Engineer: The target is chorismate mutase from Fibrobacteraceae, and the binder is an antibody Fv.

Target sequence: MDIAYWRKKIDELENNLIELLNNRANYAVKIGKIKKEKGLPVFDASREQEILERVAAKAKACDGPLSPESMARIFQVIMTETRQVER

Starting design: VH: QVQLVQSGAEVKKPGASVKVSCKASGYTFTSFQMHWVRQAPGQGLEWMGYISGFRGTAKYAQNFQDRVTMTRDTSISTAYMELSRLRSDDTAVYYCARAGDGHPAAGMGYWGQGTTVTVSS VL: DIVMSQSPSSLSASVGDRVTITCKSSQSLLSNLFSYSELAWYQQKPGKSPKLLIYWASRRASGVPDRFSGSGSGTDFTLTISSLQPEDFATYYCQQDKSLYTFGQGTKLEIK

Co-folded model of the target and the binder:
Amino acid sequence: MDIAYWRKKIDELENNLIELLNNRANYAVKIGKIKKEKGLPVFDASREQEILERVAAKAKACDGPLSPESMARIFQVIMTETRQVER
Amino acid sequence: QVQLVQSGAEVKKPGASVKVSCKASGYTFTSFQMHWVRQAPGQGLEWMGYISGFRGTAKYAQNFQDRVTMTRDTSISTAYMELSRLRSDDTAVYYCARAGDGHPAAGMGYWGQGTTVTVSS
Amino acid sequence: DIVMSQSPSSLSASVGDRVTITCKSSQSLLSNLFSYSELAWYQQKPGKSPKLLIYWASRRASGVPDRFSGSGSGTDFTLTISSLQPEDFATYYCQQDKSLYTFGQGTKLEIK
Repeated sequence: MDIAYWRKKIDELENNLIELLNNRANYAVKIGKIKKEKGLPVFDASREQEILERVAAKAKACDGPLSPESMARIFQVIMTETRQVER
Repeated sequence: QVQLVQSGAEVKKPGASVKVSCKASGYTFTSFQMHWVRQAPGQGLEWMGYISGFRGTAKYAQNFQDRVTMTRDTSISTAYMELSRLRSDDTAVYYCARAGDGHPAAGMGYWGQGTTVTVSS
Repeated sequence: DIVMSQSPSSLSASVGDRVTITCKSSQSLLSNLFSYSELAWYQQKPGKSPKLLIYWASRRASGVPDRFSGSGSGTDFTLTISSLQPEDFATYYCQQDKSLYTFGQGTKLEIK
């Protein structure tokens, strides 16, 4: 299989990845509404630390090509951008 | 719900091989490595290795590296452990195990029922 | 391989006692990424599969009673049962997952 074959496989996944990220962000919108109603802050450092620990452990348990460190970095970015939609 | 169901008891002679299966259900098989742990009668737990559900590659404990082969078949969500050149001190219960779901996927939270392998002349 | 050493190898205790089991590793189990240690504790009763009690040295697994607690960091770890119950008589194992996987040799807890 050549590079073009594998790029096509990657491109085919993009729609699914975008959909999953937007679904996750939509849940963050719902959580943001609840936080506003209760006067809670958008940023929850304890919750975000818990998510990072969890996704790193899942990456280790999977033993796939994304390391625990890489998975944690990816989810850090996801959570940073998701905080914008919680406002 | 996560279930790990192992193949039945085996009686083998020294020098033979045994292949134990572990059929998984209730989760995405390729998302987790599957561990193999054995326990000789009256003895403690001994980690043998794991097979990556995702990659299909294995890592083995050093003292089994020469004799153990771990494989999986994703089409039937089944992991296998084959131990060759059996000796009488390989008599043990063999378990498959997977990381727990909890709040994180750490520790071995799910265990098969165990497969007794008896090696005797 | 990281060697795990448990002590004592066995002990006798009565219902209601506080018991403590120790585990030492030959190398630090501190995570490279986070502040926890990669150490788990298991309970096993005769003829049964092991049951996960504690992960990351101090976090209780789901459904594990409050009387079980874990402590320690780096190389020295402790499992404590604060008030022993009849169902707690079993063998206990520590296990590291910092570098592959290694079990301790076990601690048998018997009724006095």

How does the antibody sit?

Analyst: All structures and binding outcomes here are computed predictions, not measurements. H: and L: mark the heavy and light chains, unprefixed residues are the target's, and numbering runs sequentially along each chain.

The antibody covers a target helix from Q49 to C62, the D63–P65 loop, and P68 and E69 in the next helix. L:F34 lies against L52, E53 and A56. L:Y36, L:W56 and L:R59 surround E53, while L:E38 and L:D97 form salt bridges with K60. H:F32 and H:Q33 meet the helix end, and CDR-H2 holds the loop.

Engineer: What does H:H103K do in CDR-H3?

Analyst: It is predicted to boost binding, so this variant becomes the working design. The histidine rests against R54, whereas the lysine finds no lasting partner. L:W56 gains packing against A57, which may help, but the contacts offer no direct reason to prefer lysine.

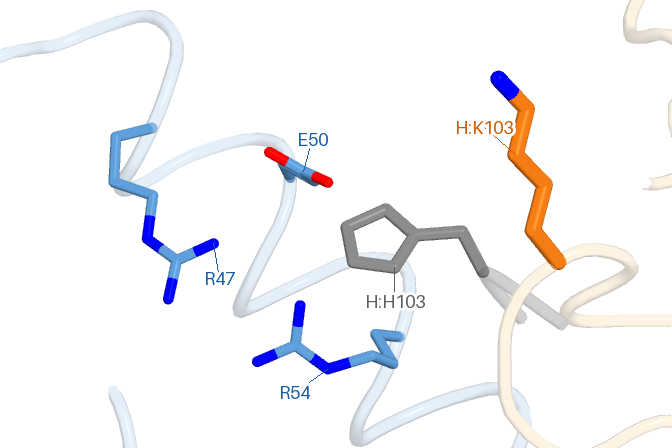
H:H103K near R47, E50 and R54, with the old side chain in gray, the new one in orange and target residues in blue. In every panel, a dashed line is a polar contact in that particular model; the text follows the consensus of the predictions, so the two can differ.

Engineer: And L:A61V, in CDR-L2?

Analyst: Predicted binding stays about the same, and the edit is not kept. Neither alanine nor the larger valine engages the target. Elsewhere, H:R55 settles against G64 without evident benefit.

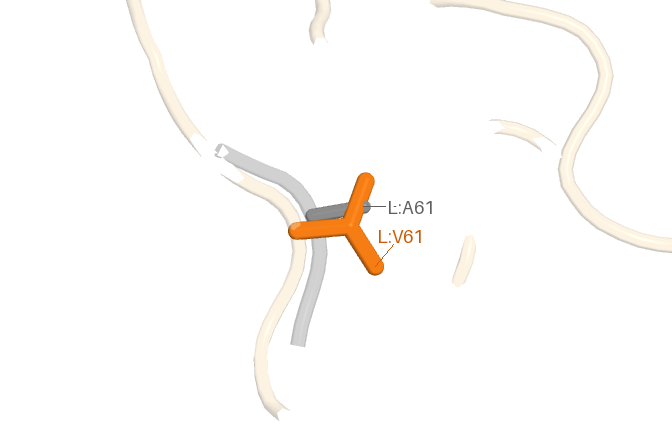
L:A61V, with no target residue near enough to be drawn.

Engineer: How does H:F54I fare in CDR-H2?

Analyst: It is predicted to leave binding essentially unchanged, so phenylalanine stays. The ring touches C62, G64 and P65, while isoleucine reaches only C62. That suggests the ring's extra coverage of the loop contributes little.

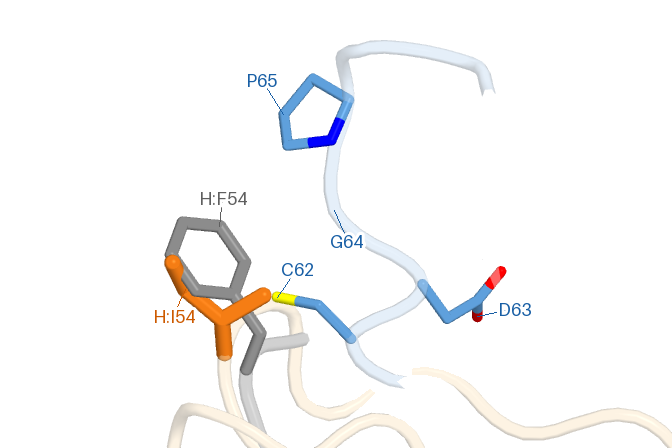
H:F54I beside C62, D63, G64 and P65.

Engineer: What about L:F34Q in CDR-L1?

Analyst: That edit is predicted to diminish binding sharply. Phenylalanine covers L52, E53 and A56, a helix surface offering nonpolar side chains and the carbon stem of a glutamate. A polar amide probably suits it poorly, though the variant cannot be placed reliably enough to describe its contacts.

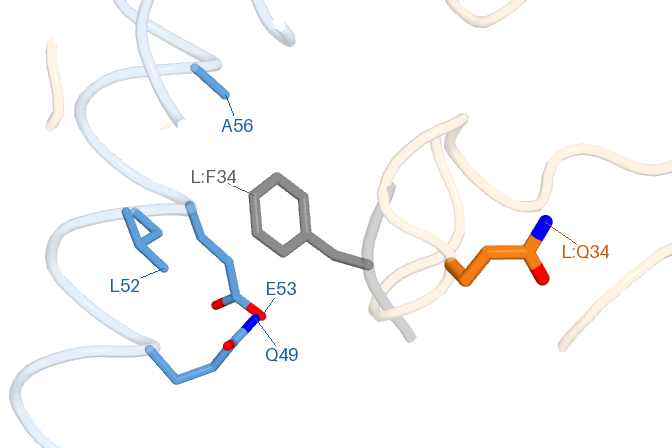
L:F34Q facing Q49, L52, E53 and A56.

Engineer: And L:F34E at the same position?

Analyst: Glutamate is predicted to diminish binding. The ring's packing disappears, and the new side chain makes no stable contact, plausibly because a negative charge is unwelcome beside E53 and a nonpolar patch. Its neighbours adjust: L:N32 packs against and hydrogen-bonds to E69, and L:L33 trades P68 for A72. Those gains apparently fail to compensate.

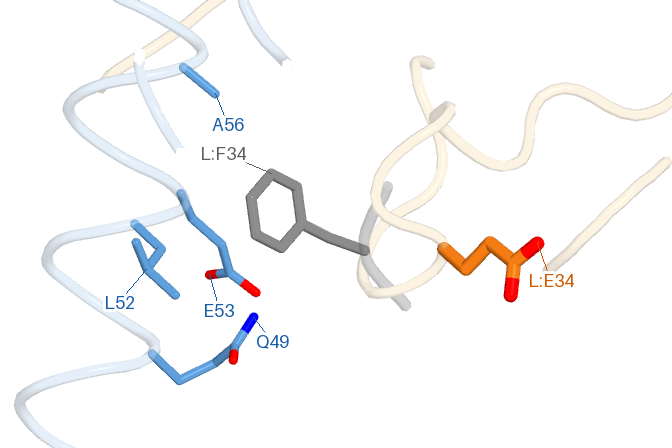
L:F34E with Q49, L52, E53 and A56.

Engineer: What happens with H:S31Y/H:Q33W/H:A105W, across CDR-H1 and CDR-H3?

Analyst: Together they are predicted to diminish binding greatly. In the working design, H:S31 just grazes A61 and C62, and H:A105 grazes A57. H:Q33 hydrogen-bonds to the backbones of K60 and A61 and packs against A61 and D63. No dependable arrangement emerges for the variant. Three large aromatics may crowd the helix end, but no single edit can be blamed.

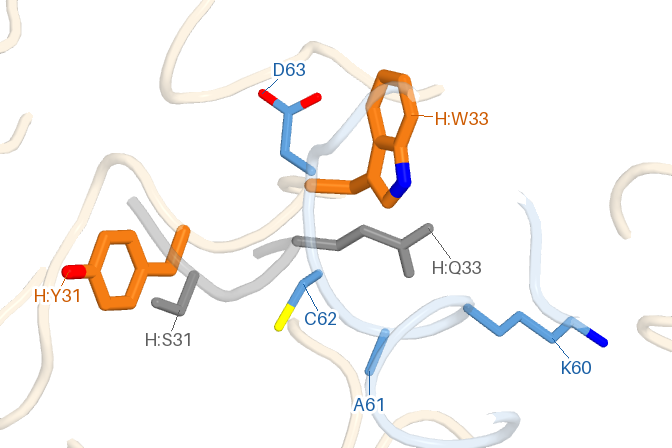
H:S31Y/H:Q33W near K60, A61, C62 and D63.

Engineer: How about H:S31K/H:Y50V/L:D97I, in CDR-H1, CDR-H2 and CDR-L3?

Analyst: This combination is expected to diminish binding. H:K31 stays as peripheral as the serine. H:V50 loses tyrosine's hydrogen bond and packing with D63. L:I97 keeps its backbone hydrogen bond to K60 but, being uncharged, loses the salt bridge.

Nearby, H:S52 gains a hydrogen bond to the D63 backbone, H:Q33 loses its bond to the K60 backbone, and H:R55 exchanges its bond to G64 for packing. The missing salt bridge is a plausible cost, although this variant does not isolate it.

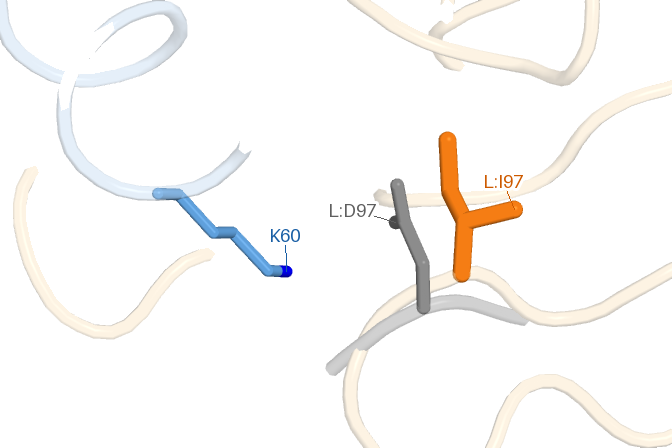
L:D97I beside K60.

Engineer: What does L:L33F do in CDR-L1?

Analyst: The prediction is diminished binding. Leucine sits against P68 and E69, while phenylalanine meets E69 and A72. Both are hydrophobic, so shape may be the issue, with branched leucine fitting the proline better than a flat ring does.

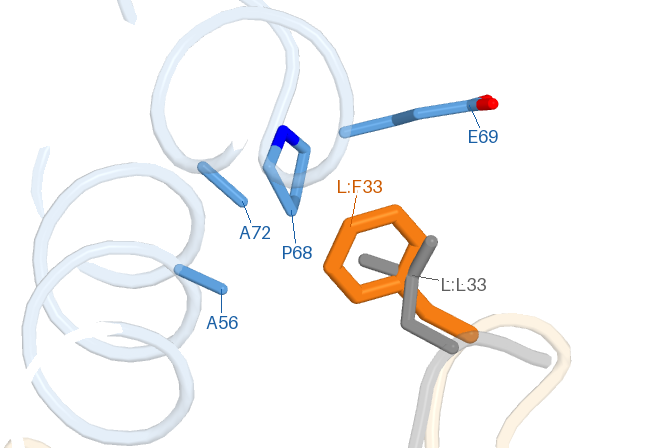
L:L33F among A56, P68, E69 and A72.

Engineer: And L:Y101R in CDR-L3?

Analyst: It too is predicted to diminish binding. Tyrosine only brushes K60, and arginine has no persistent contact, so lost contacts explain little. One possibility is that another positive charge is unfavorable near K60.

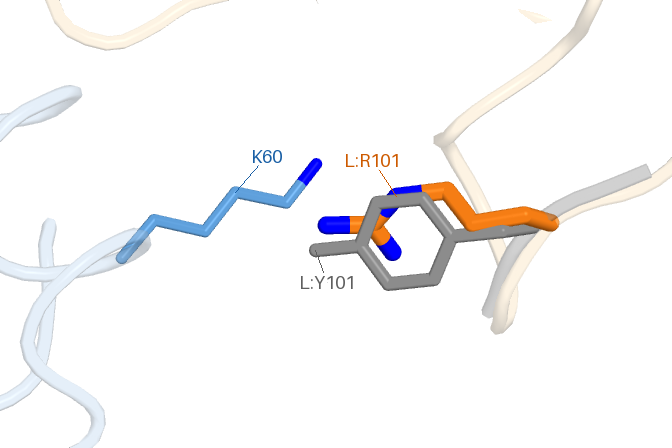
L:Y101R near K60.

Engineer: Back in CDR-L1, what comes of L:Y36N?

Analyst: Binding is predicted to diminish. Tyrosine lies against E53, which the shorter asparagine scarcely reaches. L:F34 picks up Q49, but that seems a poor substitute for a broad ring against the glutamate.

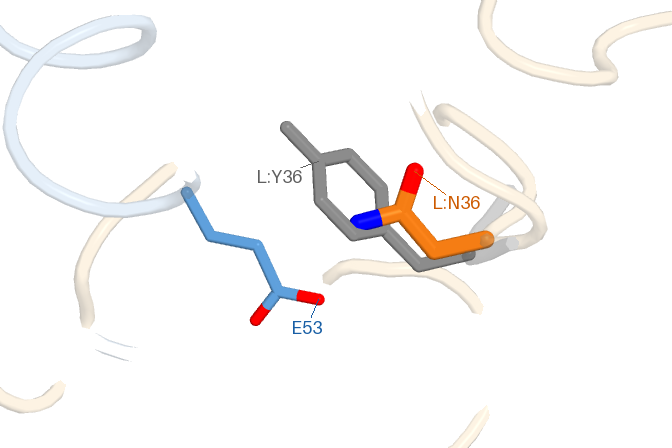
L:Y36N next to E53.

Engineer: What about H:S52R/L:E38A/L:K98R, in CDR-H2, CDR-L1 and CDR-L3?

Analyst: The set is predicted to diminish binding severely, so the working design still carries only H:H103K. Before the edits, H:S52 nestles against D63, L:E38 pairs with K60, and L:K98 lightly touches K60. The variant's placement is too uncertain to read. Alanine cannot form the salt bridge, and arginine may be too large for the serine's space, but these effects cannot be separated.

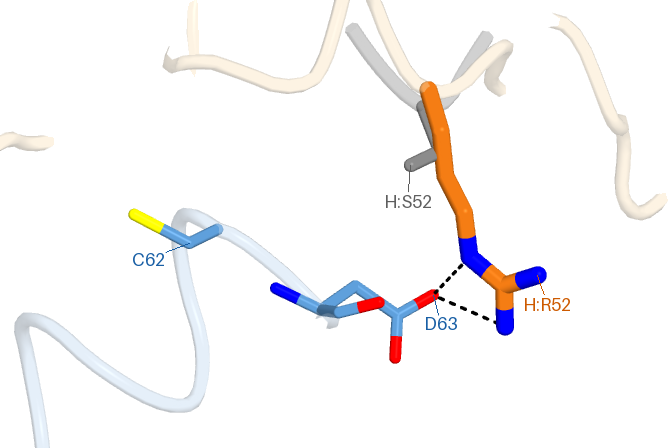
H:S52R beside C62 and D63.

Engineer: How does H:Q33A fare in CDR-H1?

Analyst: Alanine is predicted to boost binding and joins H:H103K in the working design. It gives up glutamine's hydrogen bond to the K60 backbone and its packing against A61 and D63, retaining the backbone-to-backbone bond with A61.

Meanwhile, H:S52 gains a hydrogen bond to the D63 backbone, and H:R55 gains a salt bridge with D63 and packing against G64. A shorter side chain may let the target loop settle better against CDR-H2, so an edit can lose contacts of its own while benefiting its neighbours.

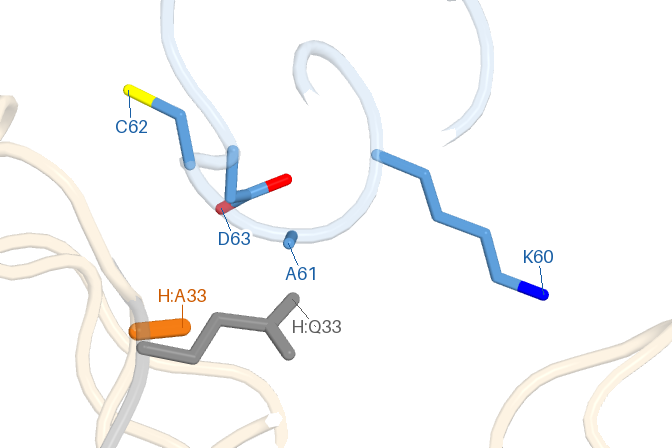
H:Q33A with K60, A61, C62 and D63.

Engineer: And H:Y50H in CDR-H2?

Analyst: Computed binding holds roughly level, and tyrosine is retained. Histidine loses the hydrogen bond and packing with D63, making only glancing contact. However, H:K59 forms a salt bridge with that aspartate, which may offset the loss.

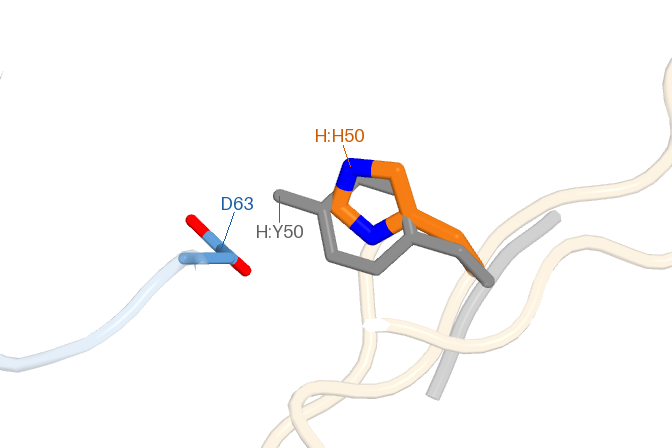
H:Y50H near D63.

Engineer: What does H:S52E do in the same loop?

Analyst: It is predicted to diminish binding drastically. Serine fits against D63 and hydrogen-bonds to its backbone, while the glutamate variant has no trustworthy bound model. Repulsion from D63 is plausible. Size may matter too, since the variant with arginine here also fares badly, though that one has other edits.

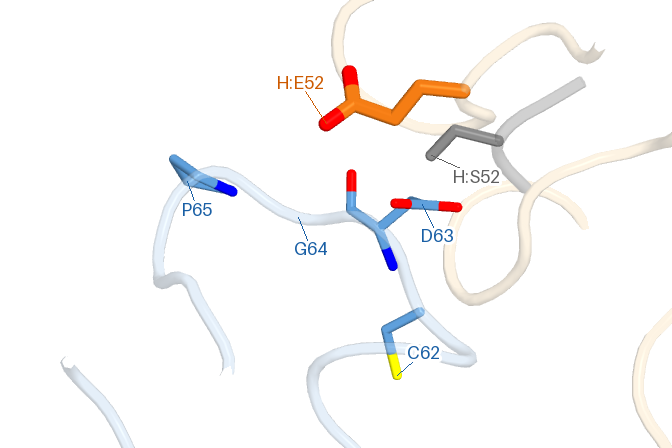
H:S52E alongside C62, D63, G64 and P65.

Engineer: What about L:F34M in CDR-L1?

Analyst: Methionine is predicted to diminish binding, so phenylalanine remains. Packing against L52 and E53 survives, but A56 is lost. Taken with glutamine and glutamate, this suggests that the patch favors the ring's breadth and rigidity as well as its hydrophobicity.

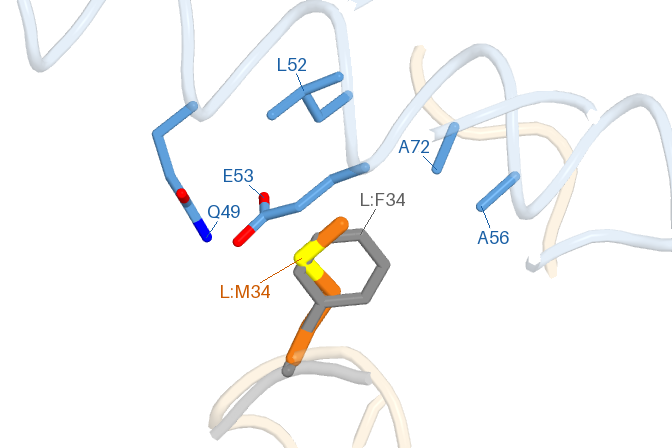
L:F34M among Q49, L52, E53, A56 and A72.

Engineer: And H:A33N/H:D101N/L:A61V, in CDR-H1, CDR-H3 and CDR-L2?

Analyst: This variant is predicted to boost binding, and all three edits enter the working design. H:N33 keeps alanine's backbone-to-backbone bond with target A61, adds hydrogen bonds to the K60 and A61 backbones, and packs against A61 and C62. In exchange, H:S52 loses its bond and packing with D63, and H:R55 loses its salt bridge.

Neither of the other edited positions holds a target contact before or after. Asparagine, an amide shorter than glutamine, may suit the exposed backbone at the helix end. Still, although L:A61V alone is neutral in an earlier background, nothing separates H:A33N from the charge removal of H:D101N.

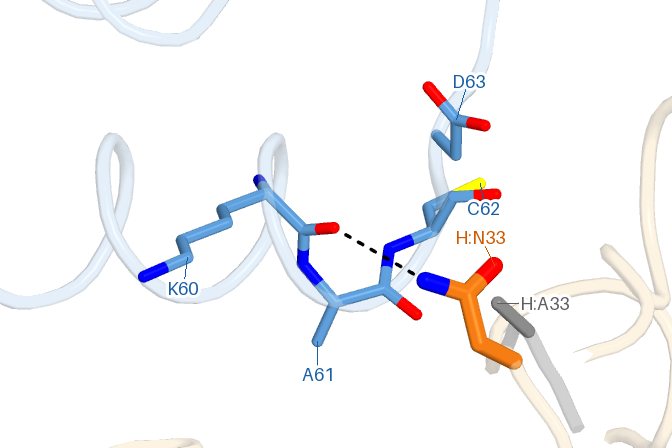
H:A33N beside K60, A61, C62 and D63.

Engineer: Which design is best overall?

Analyst: The one carrying H:Q33N/H:D101N/H:H103K/L:A61V relative to the start: VH: QVQLVQSGAEVKKPGASVKVSCKASGYTFTSFNMHWVRQAPGQGLEWMGYISGFRGTAKYAQNFQDRVTMTRDTSISTAYMELSRLRSDDTAVYYCARAGNGKPAAGMGYWGQGTTVTVSS VL: DIVMSQSPSSLSASVGDRVTITCKSSQSLLSNLFSYSELAWYQQKPGKSPKLLIYWASRRVSGVPDRFSGSGSGTDFTLTISSLQPEDFATYYCQQDKSLYTFGQGTKLEIK

Together these edits are predicted to boost binding greatly, with moderate confidence in the modelled interface. In that model, H:S52 hydrogen-bonds to the C62 backbone, H:F32 and H:A105 lean on K58, and H:K103 lies against R54 despite their like charges.

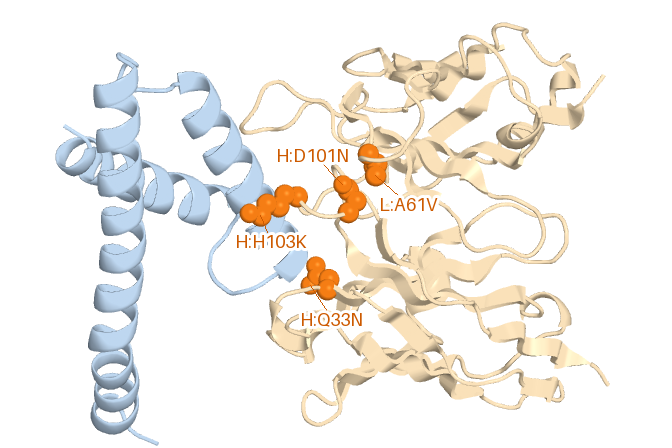
The whole final complex, with the target in pale blue, the binder in pale orange and side chains that differ from the start as orange spheres.

Engineer: What does this target want from a binder?

Analyst: Along the helices, the predictions favor phenylalanine at L:34 over L52, E53 and A56, tyrosine at L:36 against E53, and leucine at L:33 against P68 and E69. The best design also keeps L:W56 and L:R59 at E53, and the acidic L:E38 and L:D97 at K60, though those acids are replaced only in combined variants.

At the helix end and loop, they favor a compact residue at H:33, either alanine or, with its accompanying edits, asparagine. A small serine suits H:52, with H:R55 bonding to the loop backbone nearby. There is some latitude at H:50 and H:54, which tolerate histidine and isoleucine respectively.

The predictions argue against polar or flexible replacements for L:F34, asparagine at L:36, phenylalanine at L:33, arginine at L:101 and glutamate at H:52. Less certainly, they also argue against crowding the helix end with bulky side chains or removing the acidic partners of K60.